# Shaping a minibinder against a Fibrobacter hemerythrin-like protein

A phenylalanine on a helix near the end of the target chain was the landmark of this site, with an arginine a turn before it and a valine a turn after. The target was a hemerythrin-like domain-containing protein from Fibrobacter sp., possibly a single domain of it.

Target sequence: MDDVAHYQLGIDEMDVQHQYLFKLFDSLERGTTVSNSTAMKNVLAEIERFLNFHLHAEEYLMRIYEFPGFAVHQSDHENAVTKFLQFLDDFDAGRLNPAALRIFLTGWLMEHSRQSDSLYAVYIKKKREEVFNSAVS

Starting 71-residue minibinder: MLVFYDPETGILFMAGMKDNRILLAVIDKDGNRTVYDVDDDDSKMDPSVRRFKRMFKKSKAYRKLLNKINQ

In silico complex, binder last:
């Protein structure tokens, strides 16, 4: 299987979290995706916990730097979480398609990172350079 | 550049390059600034600065800056 090149924001802490999320999403396919409801429940719980942690960490970062696009970005997060929760409802009903969930999560994170996260990344990197240059001058 | 903000103390740690030098900047909650060269003696640094420096020197950011200097 070819490793998909993941978009790098250039904000190390967020790039590391994205890499971990992609690894978690990939486990849905590799774990013989419907072989054991307990194993699937554990994987879904870990995805839920870390996805929420990551999205809130991004929002926190945007708030600290007063990123002007925060409200729109947060709305995109809320929409994705709503869709993810629908997949969890499907799991509880015995109707989860793990491959479909993996495709959704991976596709969303790739597109969201490139199109939406990149905007705050450019803004925050510029702010960080300004603060650093001022501090060391 | 590596950046770490400690919300408990309000201290902002930054590591980057200026004028071909790798520098650490520590900015406290009141805006006071302390600047170190990455090669400065650890004995002159508070423990939190030493922890940040160690984290930085293990990071991709540091490796990239070293490569730029060595060209």

All structures and outcomes were computed rather than measured, so the binding effects may be mistaken.

At the start, binder Met1, Met14 and Ala25 lay against target Phe132, and neighboring strand residues reached target Arg128, Ala135 and Val136. Every substitution below was made in the binder, on the running best, which was initially the starting design.

## 1. Tyr5→Glu + Lys64→Arg

The predicted binding outcome for Tyr5→Glu + Lys64→Arg was a gain. On the first strand, Tyr5 had grazed target Tyr60 and Ile64, whereas Glu5 only brushed Ile64. In the binder's second helix, Arg64 formed a salt bridge with target Asp12, where lysine had made no lasting contact. Either substitution could have helped, and both were carried forward.

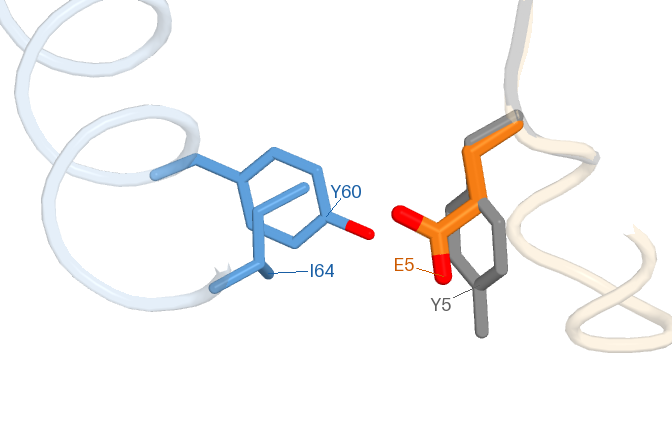
Tyr5→Glu, with the old side chain in gray, the new one in orange, and target Tyr60 and Ile64 in blue. Here and below, any dashes link polar atoms that lie close in one sampled model; the text follows the consensus of the predictions, so the two can differ.

## 2. Pro7→Val + Ala25→Leu

After Pro7→Val + Ala25→Leu, the binder was predicted to bind more loosely. Loop residue 7 lost its light touch on target Tyr60. On the third strand, Leu25 kept target Phe132 and reached Ala135, but binder Ile27 left Ala135 and binder Arg33 lost its hydrogen bond to the target's Ser134 backbone. The larger leucine may have displaced its neighbors. The pair was dropped.

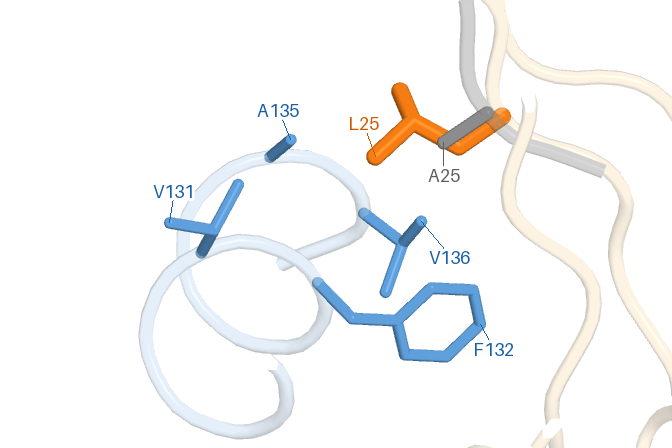
Ala25→Leu beside target Val131, Phe132, Ala135 and Val136.

## 3. Val3→Thr

For Val3→Thr, the computed binding verdict was an improvement. Both side chains rested against target Arg128 from the first strand, but threonine's hydroxyl plausibly suited that charged neighbor better. Binder Glu5 settled against target Leu61, and binder Pro7 against target Tyr60. The salt bridge from binder Arg64 disappeared, suggesting it was dispensable. This mutant became the running best.

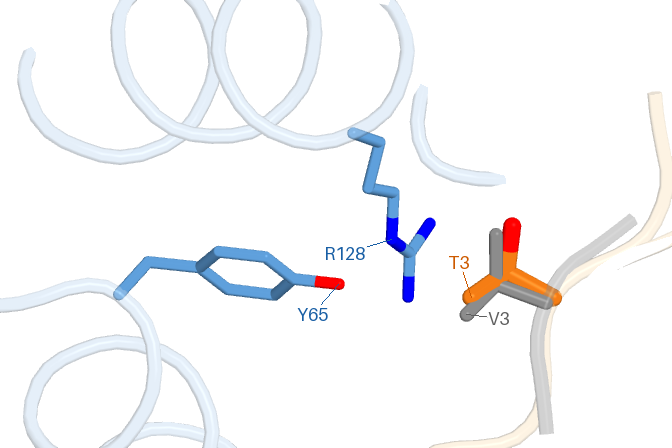
Val3→Thr near target Tyr65 and Arg128.

## 4. Arg33→Asn

Arg33→Asn sent predicted binding far down against the running best. Asparagine still touched target Ala135 from the fourth strand, but was probably too short to keep arginine's hydrogen bond to the Ser134 backbone. Binder Glu5 also lost its contact with target Leu61 and its hydrogen bond to Tyr65. The binder's Arg64 salt bridge returned without rescuing the mutant, so Arg33 stayed.

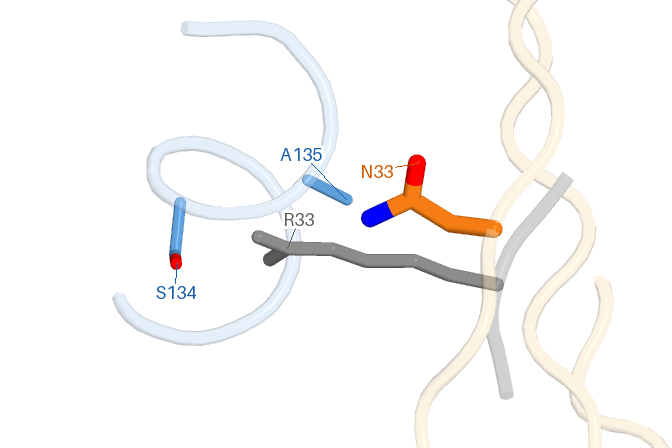
Arg33→Asn beside target Ser134 and Ala135.

## 5. Gly16→Val

Gly16→Val left the binder's modelled hold on the target much looser. Glycine, on the second strand, had just skimmed target Phe132. The valine mutant could not be placed reliably, so its contacts offered no explanation. A side chain branching close to the backbone may have fitted poorly beside the ring. Glycine was retained.

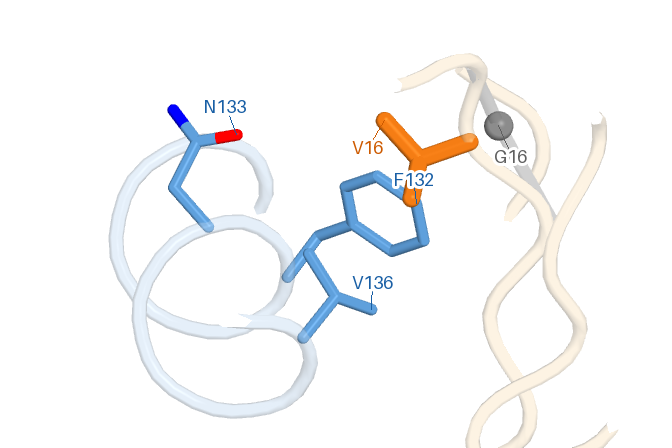
Gly16→Val laid onto the earlier design's pose, with target Phe132, Asn133 and Val136.

## 6. Gly16→Met + Arg33→Lys

Predicted binding by the Gly16→Met + Arg33→Lys mutant trailed that of the running best. Met16 lay against target Phe132, so a flexible side chain could be accommodated there. Lys33 still touched target Ala135 and hydrogen-bonded to Ser134, though apparently no longer to its backbone. These contacts did not clearly explain the loss, and neither substitution was kept.

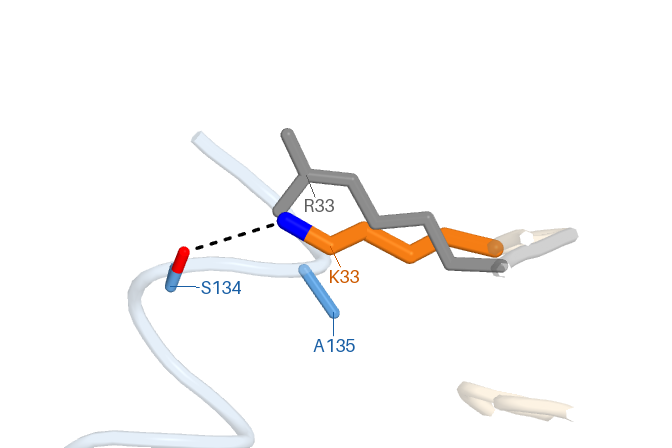
Arg33→Lys next to target Ser134 and Ala135.

## 7. Glu5→Gly + Ala25→Gln

The computed outcome for Glu5→Gly + Ala25→Gln was a large loss, with no dependable binding arrangement. In the running best, Glu5 touched target Leu61, Ile64 and Tyr65, hydrogen-bonded to Tyr65 and formed a salt bridge with Arg128, despite the like charge of nearby Glu13. Glycine could supply none of those side-chain interactions, while Gln25 put a polar group where alanine had met target Phe132. Either could have been responsible, and both were discarded.

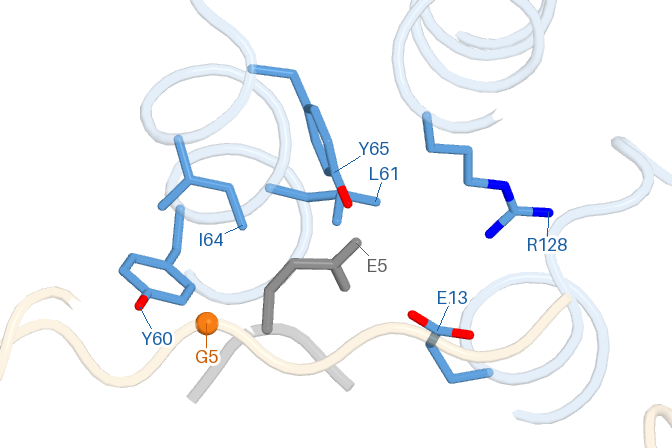
Glu5→Gly among target Glu13, Tyr60, Leu61, Ile64, Tyr65 and Arg128.

## 8. Asp6→Asn + Ala25→Asp

After Asp6→Asn + Ala25→Asp, the binder was expected to bind far more loosely, and its position became uncertain. Asp6, on the first strand, had a backbone hydrogen bond with target Tyr60, which asparagine could in principle preserve. Placing a charge against target Phe132 at position 25 seemed the likelier problem, though it was not tested alone. The running best stood.

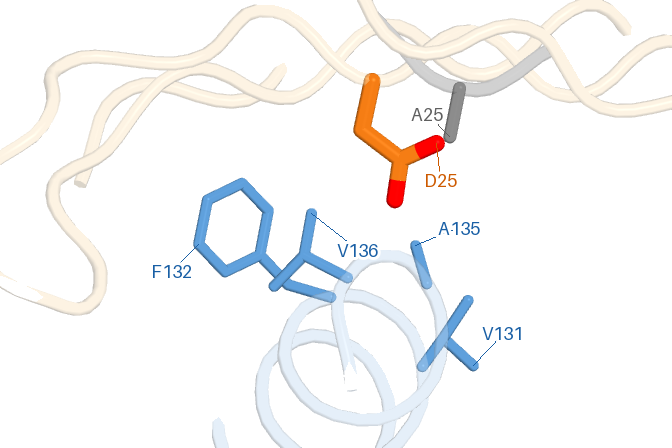
Ala25→Asp facing target Val131, Phe132, Ala135 and Val136.

## 9. Met14→Tyr + Lys18→His

The verdict on Met14→Tyr + Lys18→His, both on the second strand, was improved predicted binding. Tyr14 kept methionine's contacts with target Arg128, Val131 and Phe132 and added a hydrogen bond to Tyr65. His18 kept lysine's contact with target Val136 and also met Phe132. Binder Thr3 gained a hydrogen bond to target Arg128, while binder Ile27 left Ala135. Rings with polar groups appeared to suit this partly hydrophobic surface, although the credit could not be divided. Both were carried forward.

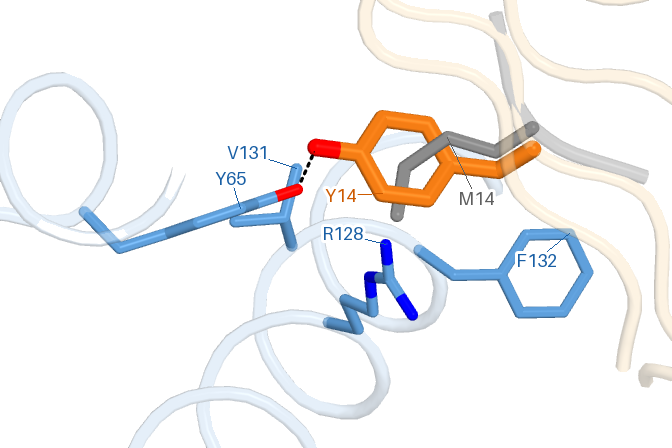
Met14→Tyr with target Tyr65, Arg128, Val131 and Phe132.

## 10. Glu5→Met

With Glu5→Met, computed binding fell far below that of the running best. Methionine lay against target Tyr60 and Ile64, giving up Leu61, the Tyr65 hydrogen bond and the Arg128 salt bridge. Binder Asp6 also lost its backbone hydrogen bond with target Tyr60. This single substitution suggested that the carboxylate's partners outweighed any repulsion from target Glu13. Glu5 stayed.

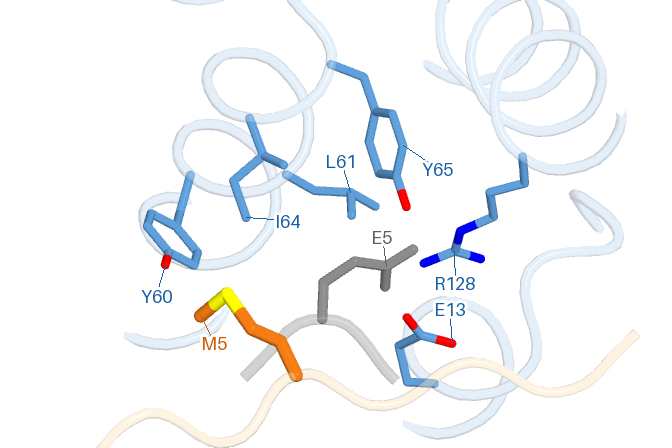
Glu5→Met amid target Glu13, Tyr60, Leu61, Ile64, Tyr65 and Arg128.

## 11. Glu5→Tyr + Pro7→Glu

Glu5→Tyr + Pro7→Glu greatly loosened the binder's predicted hold. The restored tyrosine touched target Tyr60 and Ile64 and hydrogen-bonded to Tyr60, and Glu7 met Tyr60 as proline had. However, the links from position 5 to target Tyr65 and Arg128 vanished again, as did binder Asp6's backbone hydrogen bond. The new bond seemed a poor replacement, and the mutant was set aside.

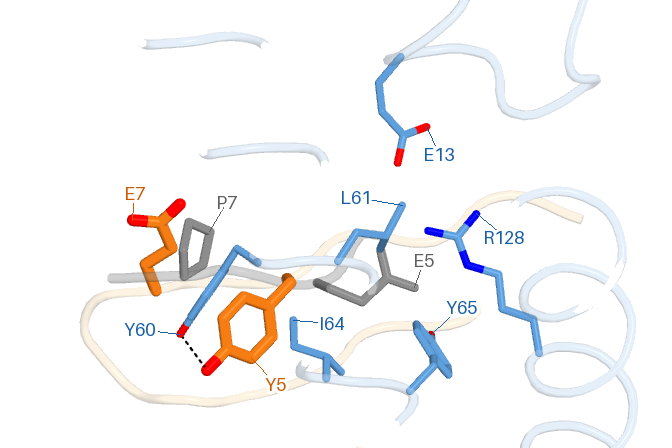
Glu5→Tyr + Pro7→Glu, with target residues including Tyr60, Ile64, Tyr65 and Arg128.

## 12. Leu23→Arg + Val35→Gln

Modelled binding by the Leu23→Arg + Val35→Gln mutant lagged far behind the running best. Arg23, on the third strand, still touched target Phe132 and Val136, and Gln35, on the fourth, still touched Val136. The partners were unchanged, so the cost may have come from covering a hydrophobic patch with groups that prefer water. Neither was kept.

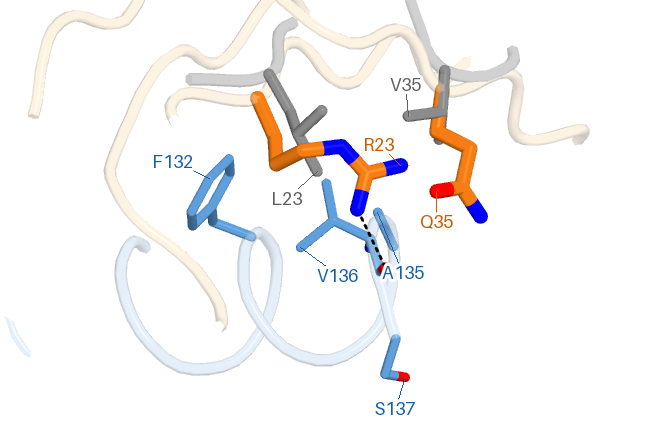
Leu23→Arg + Val35→Gln around target Phe132, Ala135, Val136 and Ser137.

## 13. Tyr14→Asp + Gly16→Ser

For Tyr14→Asp + Gly16→Ser, the predicted outcome was a large loss, and no trustworthy complex emerged. Short, charged aspartate was unlikely to replace the tyrosine's cover of target Arg128, Val131 and Phe132, or its bond to Tyr65. Ser16 added another polar group near Phe132. Their effects could not be separated, and both were dropped.

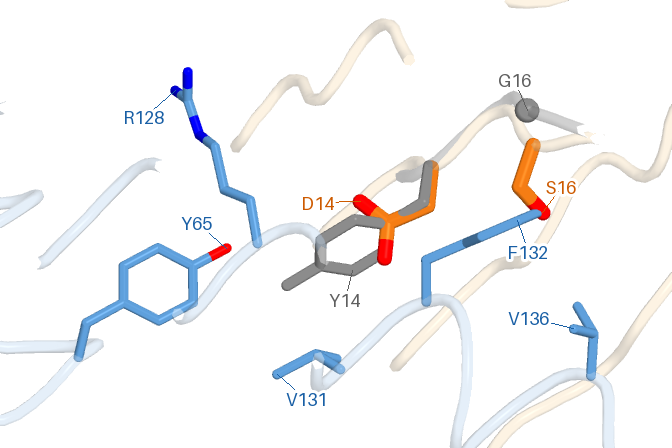
Tyr14→Asp + Gly16→Ser laid onto the earlier design's pose, with target Tyr65, Arg128, Val131, Phe132 and Val136.

## 14. Glu5→Leu + Ala15→Leu

After Glu5→Leu + Ala15→Leu, much looser binding was predicted, with the binder's placement unresolved. Leu5 lacked the carboxylate that had engaged target Tyr65 and Arg128. Leu15 added bulk on the second strand, where alanine had only grazed target Phe132. Losing glutamate could have been enough, so little was learned about position 15. The running best was unchanged.

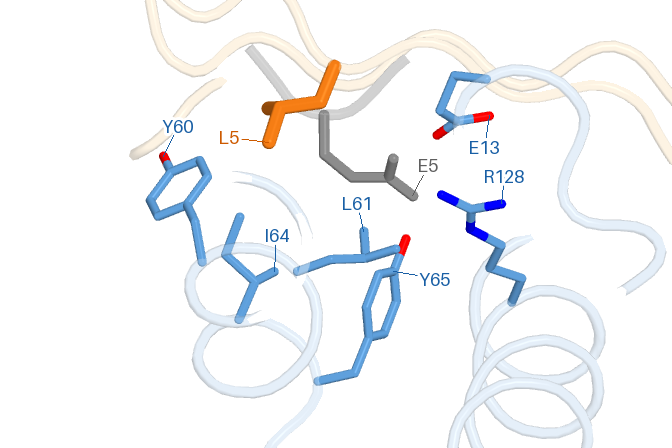
Glu5→Leu near target Glu13, Tyr60, Leu61, Ile64, Tyr65 and Arg128.

## 15. Gly16→Pro

The computed verdict for Gly16→Pro was sharply worsened binding, without a credible bound structure. Proline restricts the backbone and lacks an amide hydrogen, so it may have distorted the strand where glycine skimmed target Phe132. Gly16 remained.

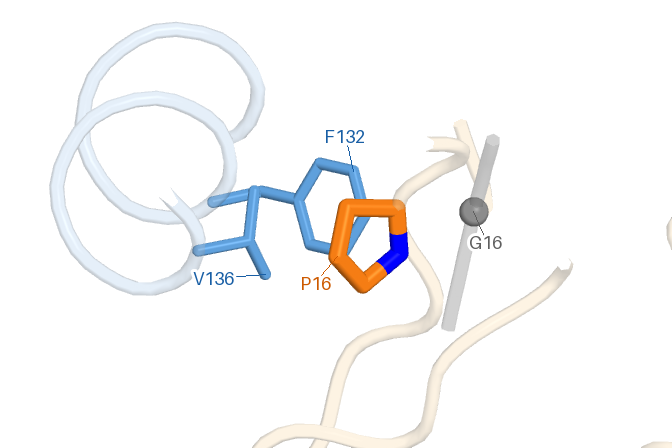
Gly16→Pro laid onto the earlier design's pose, beside target Phe132 and Val136.

## 16. Leu12→Phe + Arg33→Met

Leu12→Phe + Arg33→Met brought predicted binding down relative to the running best. Phe12, on the second strand, met target Ile64 as leucine had. Met33 kept contact with target Ala135 but could not reproduce arginine's hydrogen bonds to the Ser134 and Ala135 backbone, a plausible source of the loss. Binder Glu5 also left target Leu61, and Asp6 lost its backbone hydrogen bond. The pair was not adopted.

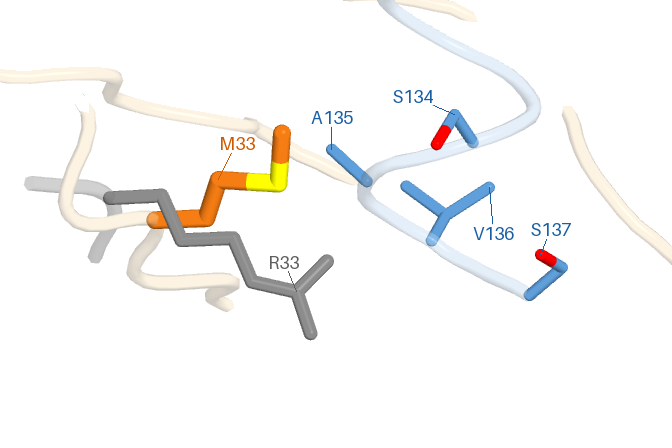
Arg33→Met alongside target Ser134, Ala135, Val136 and Ser137.

## The overall best design

Mutant 9 was the overall best, carrying Val3→Thr + Tyr5→Glu + Met14→Tyr + Lys18→His + Lys64→Arg. It was predicted to bind far better than the starting design, with a confidently modelled interface.

Final sequence: MLTFEDPETGILFYAGMHDNRILLAVIDKDGNRTVYDVDDDDSKMDPSVRRFKRMFKKSKAYRRLLNKINQ

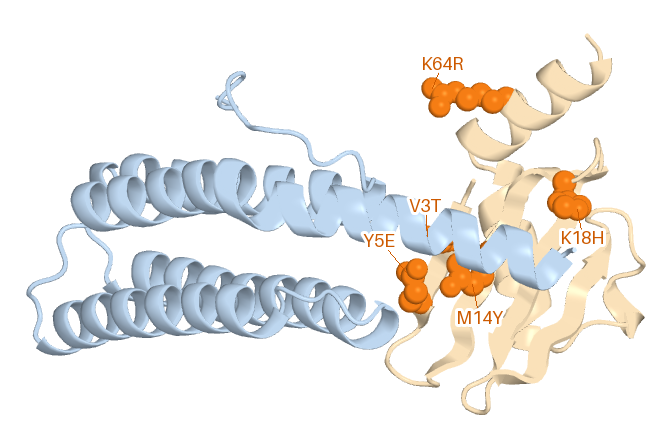
The final complex, with the target in pale blue, the binder in pale orange, and side chains that differ from the start as orange spheres.

## What this target wants from a binder

The predictions favored a largely hydrophobic cover for target Phe132 and Val136, supplied by binder Met1, Tyr14, His18, Leu23, Ala25 and Val35, with glycine at 16. Beside it, they favored a polar network: Thr3 and Glu5 engaging target Arg128, and Glu5 and Tyr14 hydrogen-bonding to target Tyr65. At the edges, binder Asp6, Pro7 and Leu12 met target Tyr60 or Ile64, and the long hydrogen-bond donor Arg33 reached the target's Ser134 and Ala135 backbone.

Single substitutions argued most clearly against methionine at binder position 5, valine or proline at 16, and asparagine at 33. Paired substitutions, less conclusively, argued against enlarging Ala25, putting aspartate at 14, or replacing Leu23 and Val35 with charged or polar residues.